A phenylalanine set in a lysine-rich loop marks one edge of the binding site on uL5, a protein of the bacterial large ribosomal subunit. The site continues across several strands to a second loop and is approached here by a three-helix minibinder of 63 residues. All structures are predictions, and every effect on binding is assessed computationally from them, without measurement.

The target sequence is: MTKLIDLKTRFYTEIAPKLKETLGLKNTMANPKVLKIVVNSGIGTYIKTHNKDYSNVVENITKITGQRPIVTKAKKAISNFKVRENEPAGVMVTLRGKRMYDFLNKLVNIVFPRVRDFRGLSDKAFDGHGNYAIGFKEHTVFPEISPDDVIKLHGLQINIITNAKTDKKGLELFKALGFPFKKPDKKNN

The starting binder is: DDEEVPEYMEEILSFMEGVVGDDASPKRLARLARAIRENFRSQGMLDEEMERAFKMLIEALEQ

Co-folded model of the target and the binder:
Amino acid sequence: MTKLIDLKTRFYTEIAPKLKETLGLKNTMANPKVLKIVVNSGIGTYIKTHNKDYSNVVENITKITGQRPIVTKAKKAISNFKVRENEPAGVMVTLRGKRMYDFLNKLVNIVFPRVRDFRGLSDKAFDGHGNYAIGFKEHTVFPEISPDDVIKLHGLQINIITNAKTDKKGLELFKALGFPFKKPDKKNN
Amino acid sequence: DDEEVPEYMEEILSFMEGVVGDDASPKRLARLARAIRENFRSQGMLDEEMERAFKMLIEALEQ
């Protein structure tokens, strides 16, 4: 059983059969799956306190994901919101394939257990189509970040895109992947 | 008439645009904003100002 570390392989050999039964599916090809992960850190606030130098955030995201991110800027006005065009707003990378599965495995087996005061994920942080949103206050929950190298704590946001199409199927997919959702309260008001 | 957007909301807007792409409808952006807000709220990451800012953003997107 030494080859159960690779989440991609484990998904197709162990997880998918269970998910098929849970969802009442007749074909394993009908199972929902993760398509991509968008990883982001906002830098608008960060650069105000660091003399417009966000290179550390780029380095941190590169270490965390294994991919060099791009710098993003807010470009659209939304109704009465005025945004400052051409000012850096975030550092973003999209993960697919094997790197995506490795990142999912790291979240479940390393990152979530390291979050202090973690009360479980909300089962309502879905977007209506089975995609899931997760935020972290501090990037240091990731093992790639050495405490000795921390210059300034910054947040990190993740959106996990799936082909689940419904939040119910998405929730079952993430449970099957081992995501630690908050259990329903027993009305202990 | 609206003067300024808090820096954290500009960051969230940039994130959302990157997630959904150039073809994003306001309705799709609103659903994503609600998902982000719910996660932040459930982890104790929202203060009163952030709650108000999310409310304003979502209302604007849903009009």

That phenylalanine is the target's F81. The binder's helix 1 runs past it and over the strands, helix 2 lies along target residues 122–135, and helix 3 approaches I78 and F81. All mutations are in the binder. Each trial is compared with the reference, the best design up to that point.

## Trial 1: V19S and L32M

V19S in helix 1 and L32M in helix 2 together raise computed binding. V19 rests against the target's V38 and N159, whereas serine hydrogen-bonds to N159 and makes a backbone hydrogen bond with K36. L32 only grazes the target's D127 and N159, but the longer methionine settles against both. Binder D22 also gains a salt bridge to K75. A polar partner and a closer fit around N159 plausibly help, though their shares cannot be separated. Both mutations enter the reference.

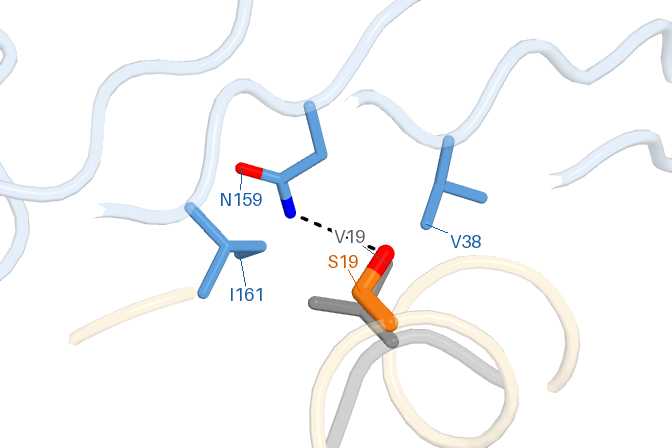
V19S beside target V38, N159 and I161, with the old side chain in gray, the new in orange and target residues in blue. Only one of the repeated predictions is pictured each time, with dashes for its possible hydrogen bonds; the discussion ignores those that don't recur across predictions.

## Trial 2: R31N and S42E

With R31N and S42E, both in helix 2, the design underperforms in silico. Position 31 stays marginal, keeping a faint contact with the target's D127 and losing one with H129. E42 leans on the target's S122 and forms a salt bridge with K182. These contacts do not explain the decline, although removing a positive charge near D127 may contribute. The pair is dropped.

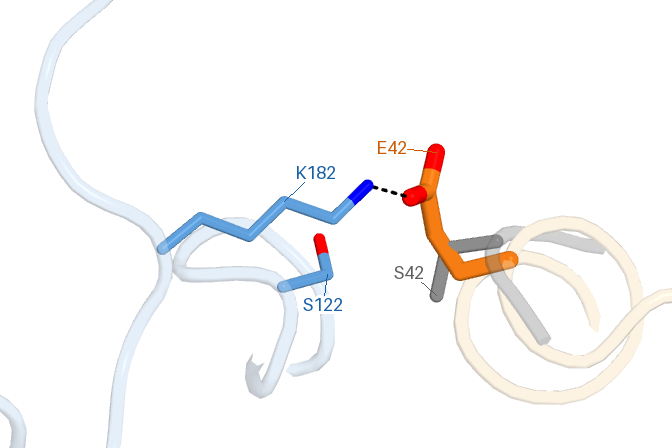
S42E with target S122 and K182.

## Trial 3: M45G and A60G

Computed binding goes down with M45G, in the loop after helix 2, and A60G, in helix 3. M45 covers the target's G135, F136 and K137, while glycine only brushes K137. Position 60 likewise loosens its hold on target F81. Lost nonpolar surface is a likely cause, and glycine may also destabilize the helix. The reference stands.

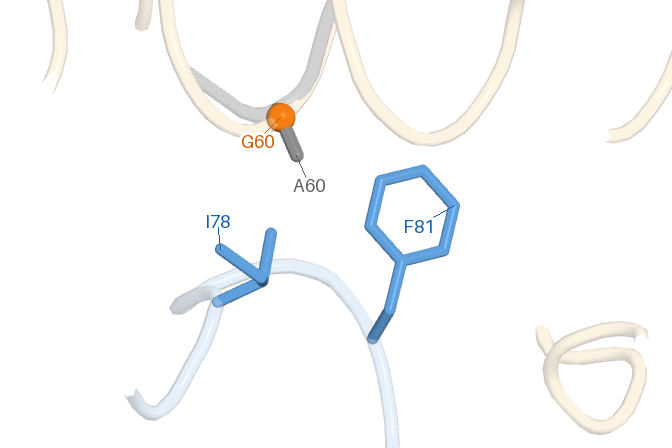
A60G near target I78 and F81.

## Trial 4: L13N and L61N

L13N in helix 1 and L61N in helix 3 are predicted to diminish binding. Both leucines lie against the target's I78, and L13 also reaches A74. N13 retains only I78, which N61 scarcely meets. Polar amides probably make poor partners for this hydrophobic patch, so the leucines stay.

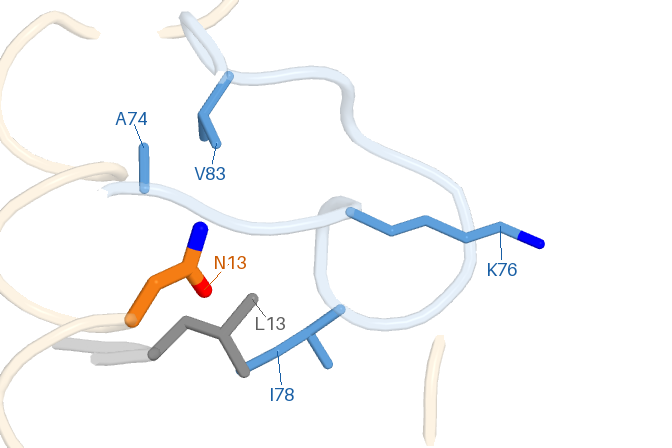
L13N among target A74, K76, I78 and V83.

## Trial 5: F15E and D22G

Combining F15E in helix 1 with D22G in the following loop sends computed binding sharply down, and the complex can no longer be modelled reliably. In the reference, F15 lies across the target's N40, Q157, I158 and N159, while D22 pairs with K75. Burying a carboxylate in place of the ring could be costly, as could losing the salt bridge, but the uncertain structure supports no firmer account. Neither mutation is kept.

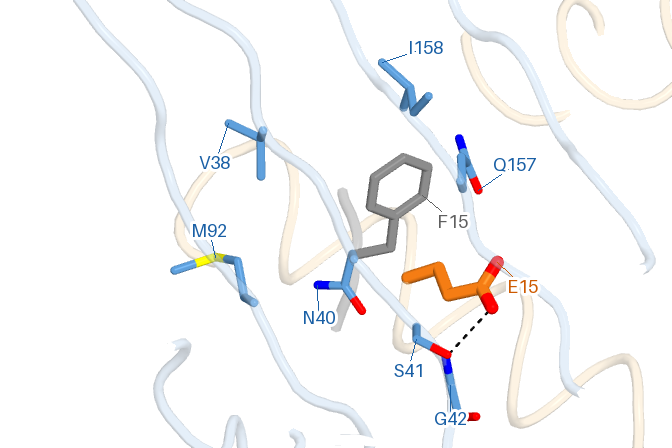
F15E with target V38, N40, M92, Q157 and I158.

## Trial 6: E10D and A35K

The variant with E10D in helix 1 and A35K in helix 2 underperforms severely in silico, with no dependable placement on the target. In the reference, E10 touches the target's V83 and engages R84 through both its charge and a hydrogen bond to the backbone. A35 sits against the target's F126 and D127. Aspartate may fall short, or lysine may crowd a space suited to a methyl group. Both are discarded.

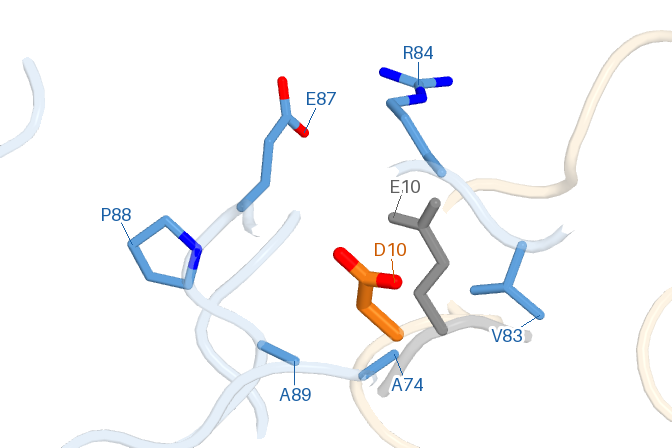
E10D, overlaid on the earlier design's pose, near target V83, R84 and E87.

## Trial 7: F15L and A60D

F15L in helix 1 and A60D in helix 3 are predicted to diminish binding greatly. L15 keeps the target's N40, Q157 and N159 but loses I158, and binder E11 lets go of target G44. D60 abandons F81 for hydrogen bonds to S79 and N80. Leucine may underfill the ring's place, and aspartate seems ill suited to an aromatic neighbour. Either could be responsible, and the reference is unchanged.

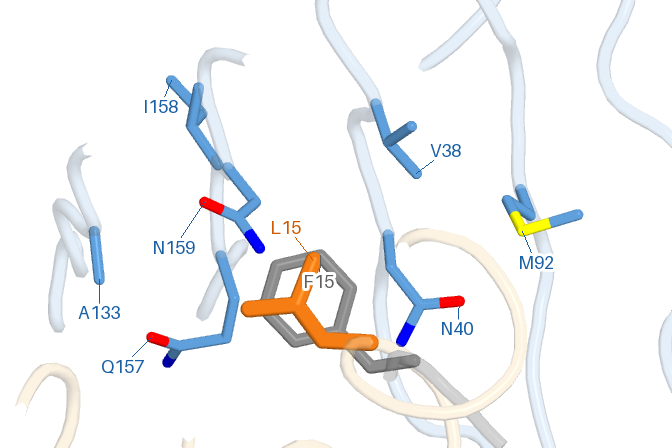
F15L against target N40, Q157, I158 and N159.

## Trial 8: D22H and S42L

Computed binding drops steeply with D22H in the first loop and S42L in helix 2. Histidine still touches the target's K75 but loses the salt bridge and the backbone hydrogen bond to K76. L42 makes fuller contact with target S122 than serine does. The missing charge pair is a plausible cause, although a cost from enlarging position 42 would also fit trial 2. The variant is set aside.

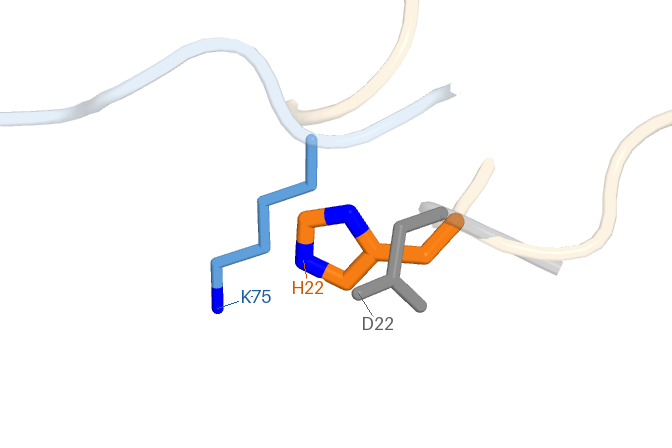
D22H beside target K75.

## Trial 9: E7I and S14A

E7I and S14A, both in helix 1, are predicted to boost binding. I7 gives up a salt bridge with the target's K48 and lies against G44 and T45, while binder E3 takes over K48 and Y8 meets T45. A14 trades a hydrogen bond to target T72 for contact with A74. The gain may come from better nonpolar fit with the charge pair preserved, and alanine also favours helix. Both mutations are carried forward.

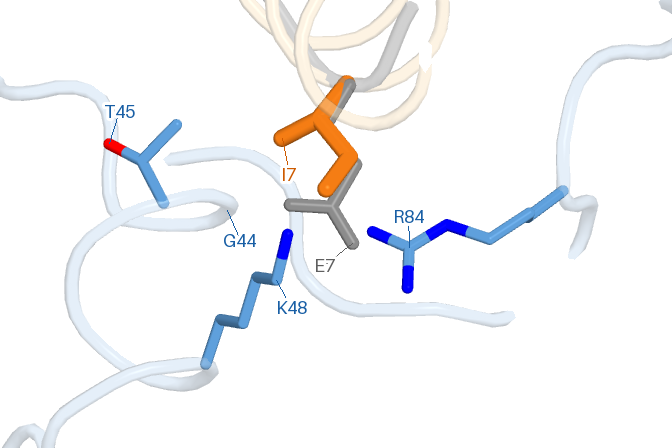
E7I with target G44, T45, K48 and R84.

## Trial 10: E10Q and S19Y

Together, E10Q and S19Y in helix 1 underperform by a wide margin in silico. Q10 keeps the target's V83 but loses hold of R84. Y19 spreads over the target's V38, N159 and I161 and still hydrogen-bonds to N159, yet the backbone bond to K36 disappears. Contacts with A74 and K75 also thin, suggesting that the bulky ring may displace the helix. The reference is retained.

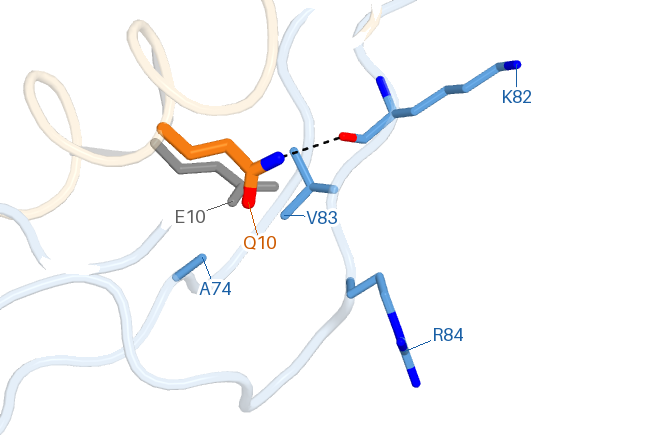
E10Q near target A74, K82, V83 and R84.

## Trial 11: E10Y and Q63R

Computed binding falls with E10Y in helix 1 and Q63R at the C-terminus. Tyrosine leaves the target's V83 and R84 to touch A74 and hydrogen-bond to the K82 backbone. Binder I7 and Y8 lose target T45, and E3 loses K48. Since position 63 has little contact before or after, a disturbed start to helix 1 seems the likelier cause. Neither change is adopted.

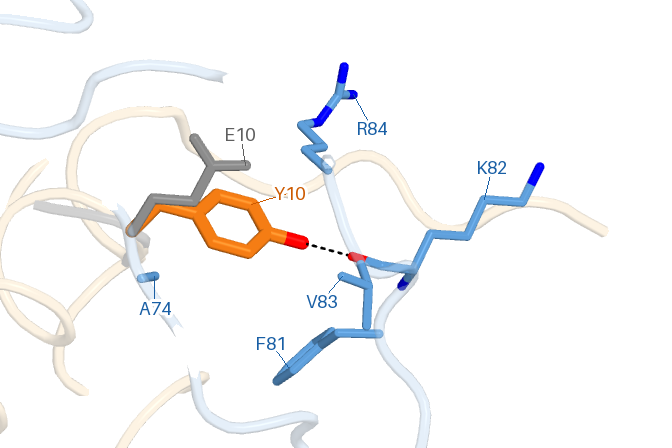
E10Y with target A74, F81, K82, V83 and R84.

## Trial 12: E11H and D22W

E11H in helix 1 and D22W in the first loop are predicted to diminish binding. E11 hydrogen-bonds to the backbone of the target's G44 and T45, at the start of a helix, where a carboxylate is well suited. Histidine instead bonds to target N40 and touches G42 and A89. Tryptophan loses K75 and finds no lasting partner. Both lost acids may matter, and both remain in the reference.

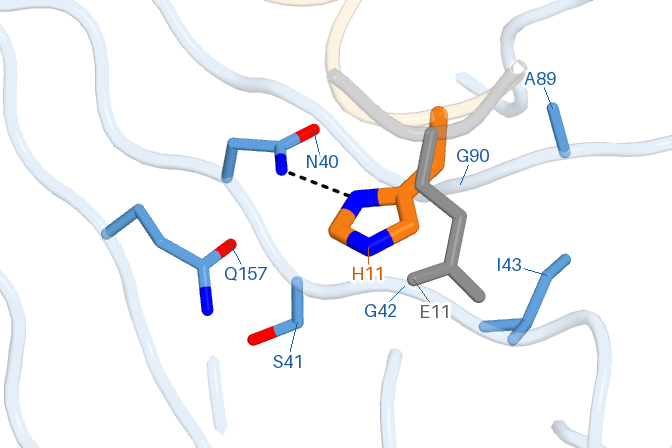
H11 of the E11H variant near target N40, G42 and A89.

## Trial 13: I36N and N39A

The design carrying I36N and N39A in helix 2 outperforms the reference in silico. I36 hardly reaches the target's A133, whereas asparagine sits against it and hydrogen-bonds to N159. A39 forfeits a hydrogen bond to the G135 backbone but contacts both A133 and I134. The smaller residue may let the helix nestle against the strand while N36 supplies another partner for N159. This pair becomes part of the reference.

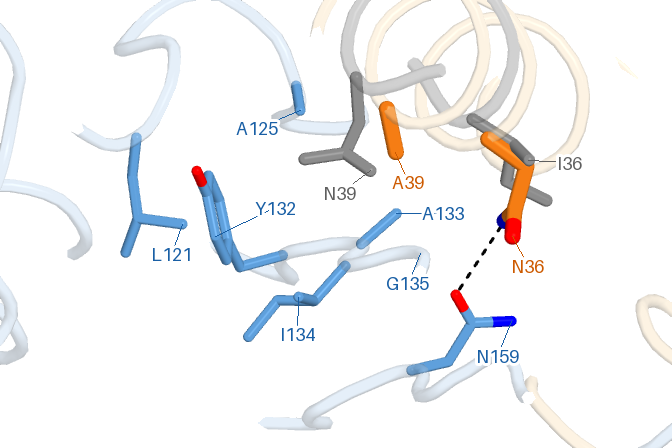
N39A and I36N facing target A133, I134, G135 and N159.

## Trial 14: E3R and E38R

E3R in helix 1 and E38R in helix 2 leave computed binding essentially level. R3 loses the salt bridge to the target's K48. R38 exchanges a hydrogen bond with S122 for bonds to the backbone of K124 and F126. Either both positions tolerate charge reversal or the effects cancel. The reference does not change.

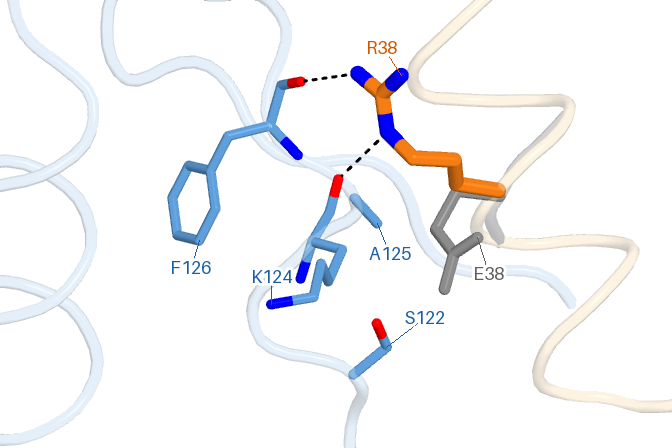
E38R along target S122, K124, A125 and F126.

## Trial 15: E10Q and A53G

With E10Q in helix 1 and A53G in helix 3, computed binding goes down. E10 contacts the target's F81, V83 and R84 and hydrogen-bonds to the R84 backbone, whereas glutamine only skims this loop. Position 53 makes no persistent target contact, so any cost there probably reflects helix stability. The milder decline than in trial 10 hints that S19Y added harm there, though the references differ. Both mutations are rejected.

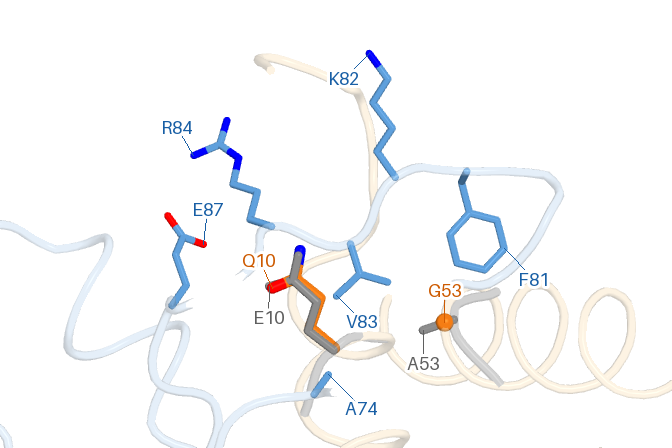
E10Q and A53G, with target F81, V83, R84 and E87 drawn.

## Trial 16: P6F and E10P

P6F and E10P, both in helix 1, perform about as well as the reference in silico. P10 keeps only the target's V83, while F6 makes firm contact with F81, which P6 merely grazes. The new aromatic contact may offset the loss of R84, so glutamate at position 10 is not indispensable. The reference stays in place.

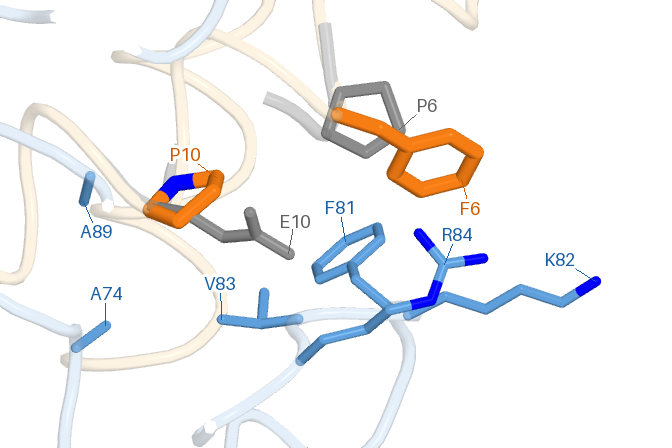
E10P and P6F near target F81, V83 and R84.

## The final design

The best design is that of trial 13, carrying E7I, S14A, V19S, L32M, I36N and N39A. It far outperforms the starting binder in silico, and its interface is predicted with confidence.

Its sequence is: DDEEVPIYMEEILAFMEGSVGDDASPKRLARMARANREAFRSQGMLDEEMERAFKMLIEALEQ

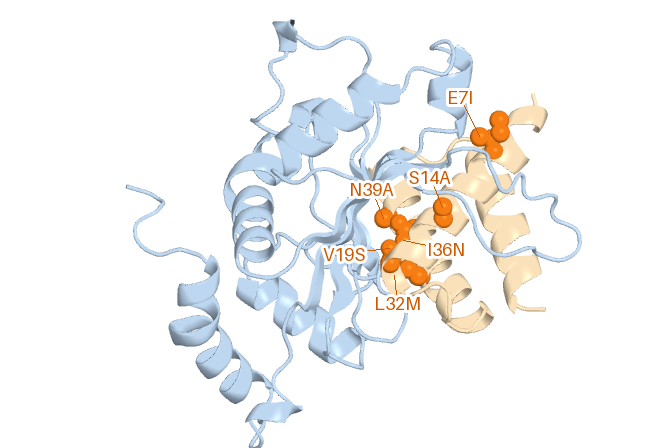
The final complex, with the target in pale blue, the binder in pale orange and side chains that differ from the start as orange spheres.

## What the target asks of a binder

Because every trial changes a pair of residues, individual preferences remain inferences. On the target's strands, the predictions favor an aromatic ring at binder position 15, small polar groups at 19 and 36 to hydrogen-bond with target N159, and methionine at 32 beside them. They favor alanine at binder positions 14, 35 and 39, where the surfaces appear to fit closely.

Nonpolar side chains suit binder position 7 against target G44 and T45, position 13 against I78, and position 45 over G135–K137, with L61 and A60 best retained in helix 3. Acids are favored at binder position 11 for the target's G44–T45 backbone and at 22 for K75. Glutamate is also the safest choice at 10, facing target R84, although proline is tolerated alongside F6.

The predictions argue against glycine or polar replacements at the hydrophobic contacts, bulk at binder positions 19, 35 and 42, and loss of the acids at 11 and 22. An added salt bridge or hydrogen bond does not by itself ensure better computed binding, and giving one up can be worthwhile when the surfaces fit more closely.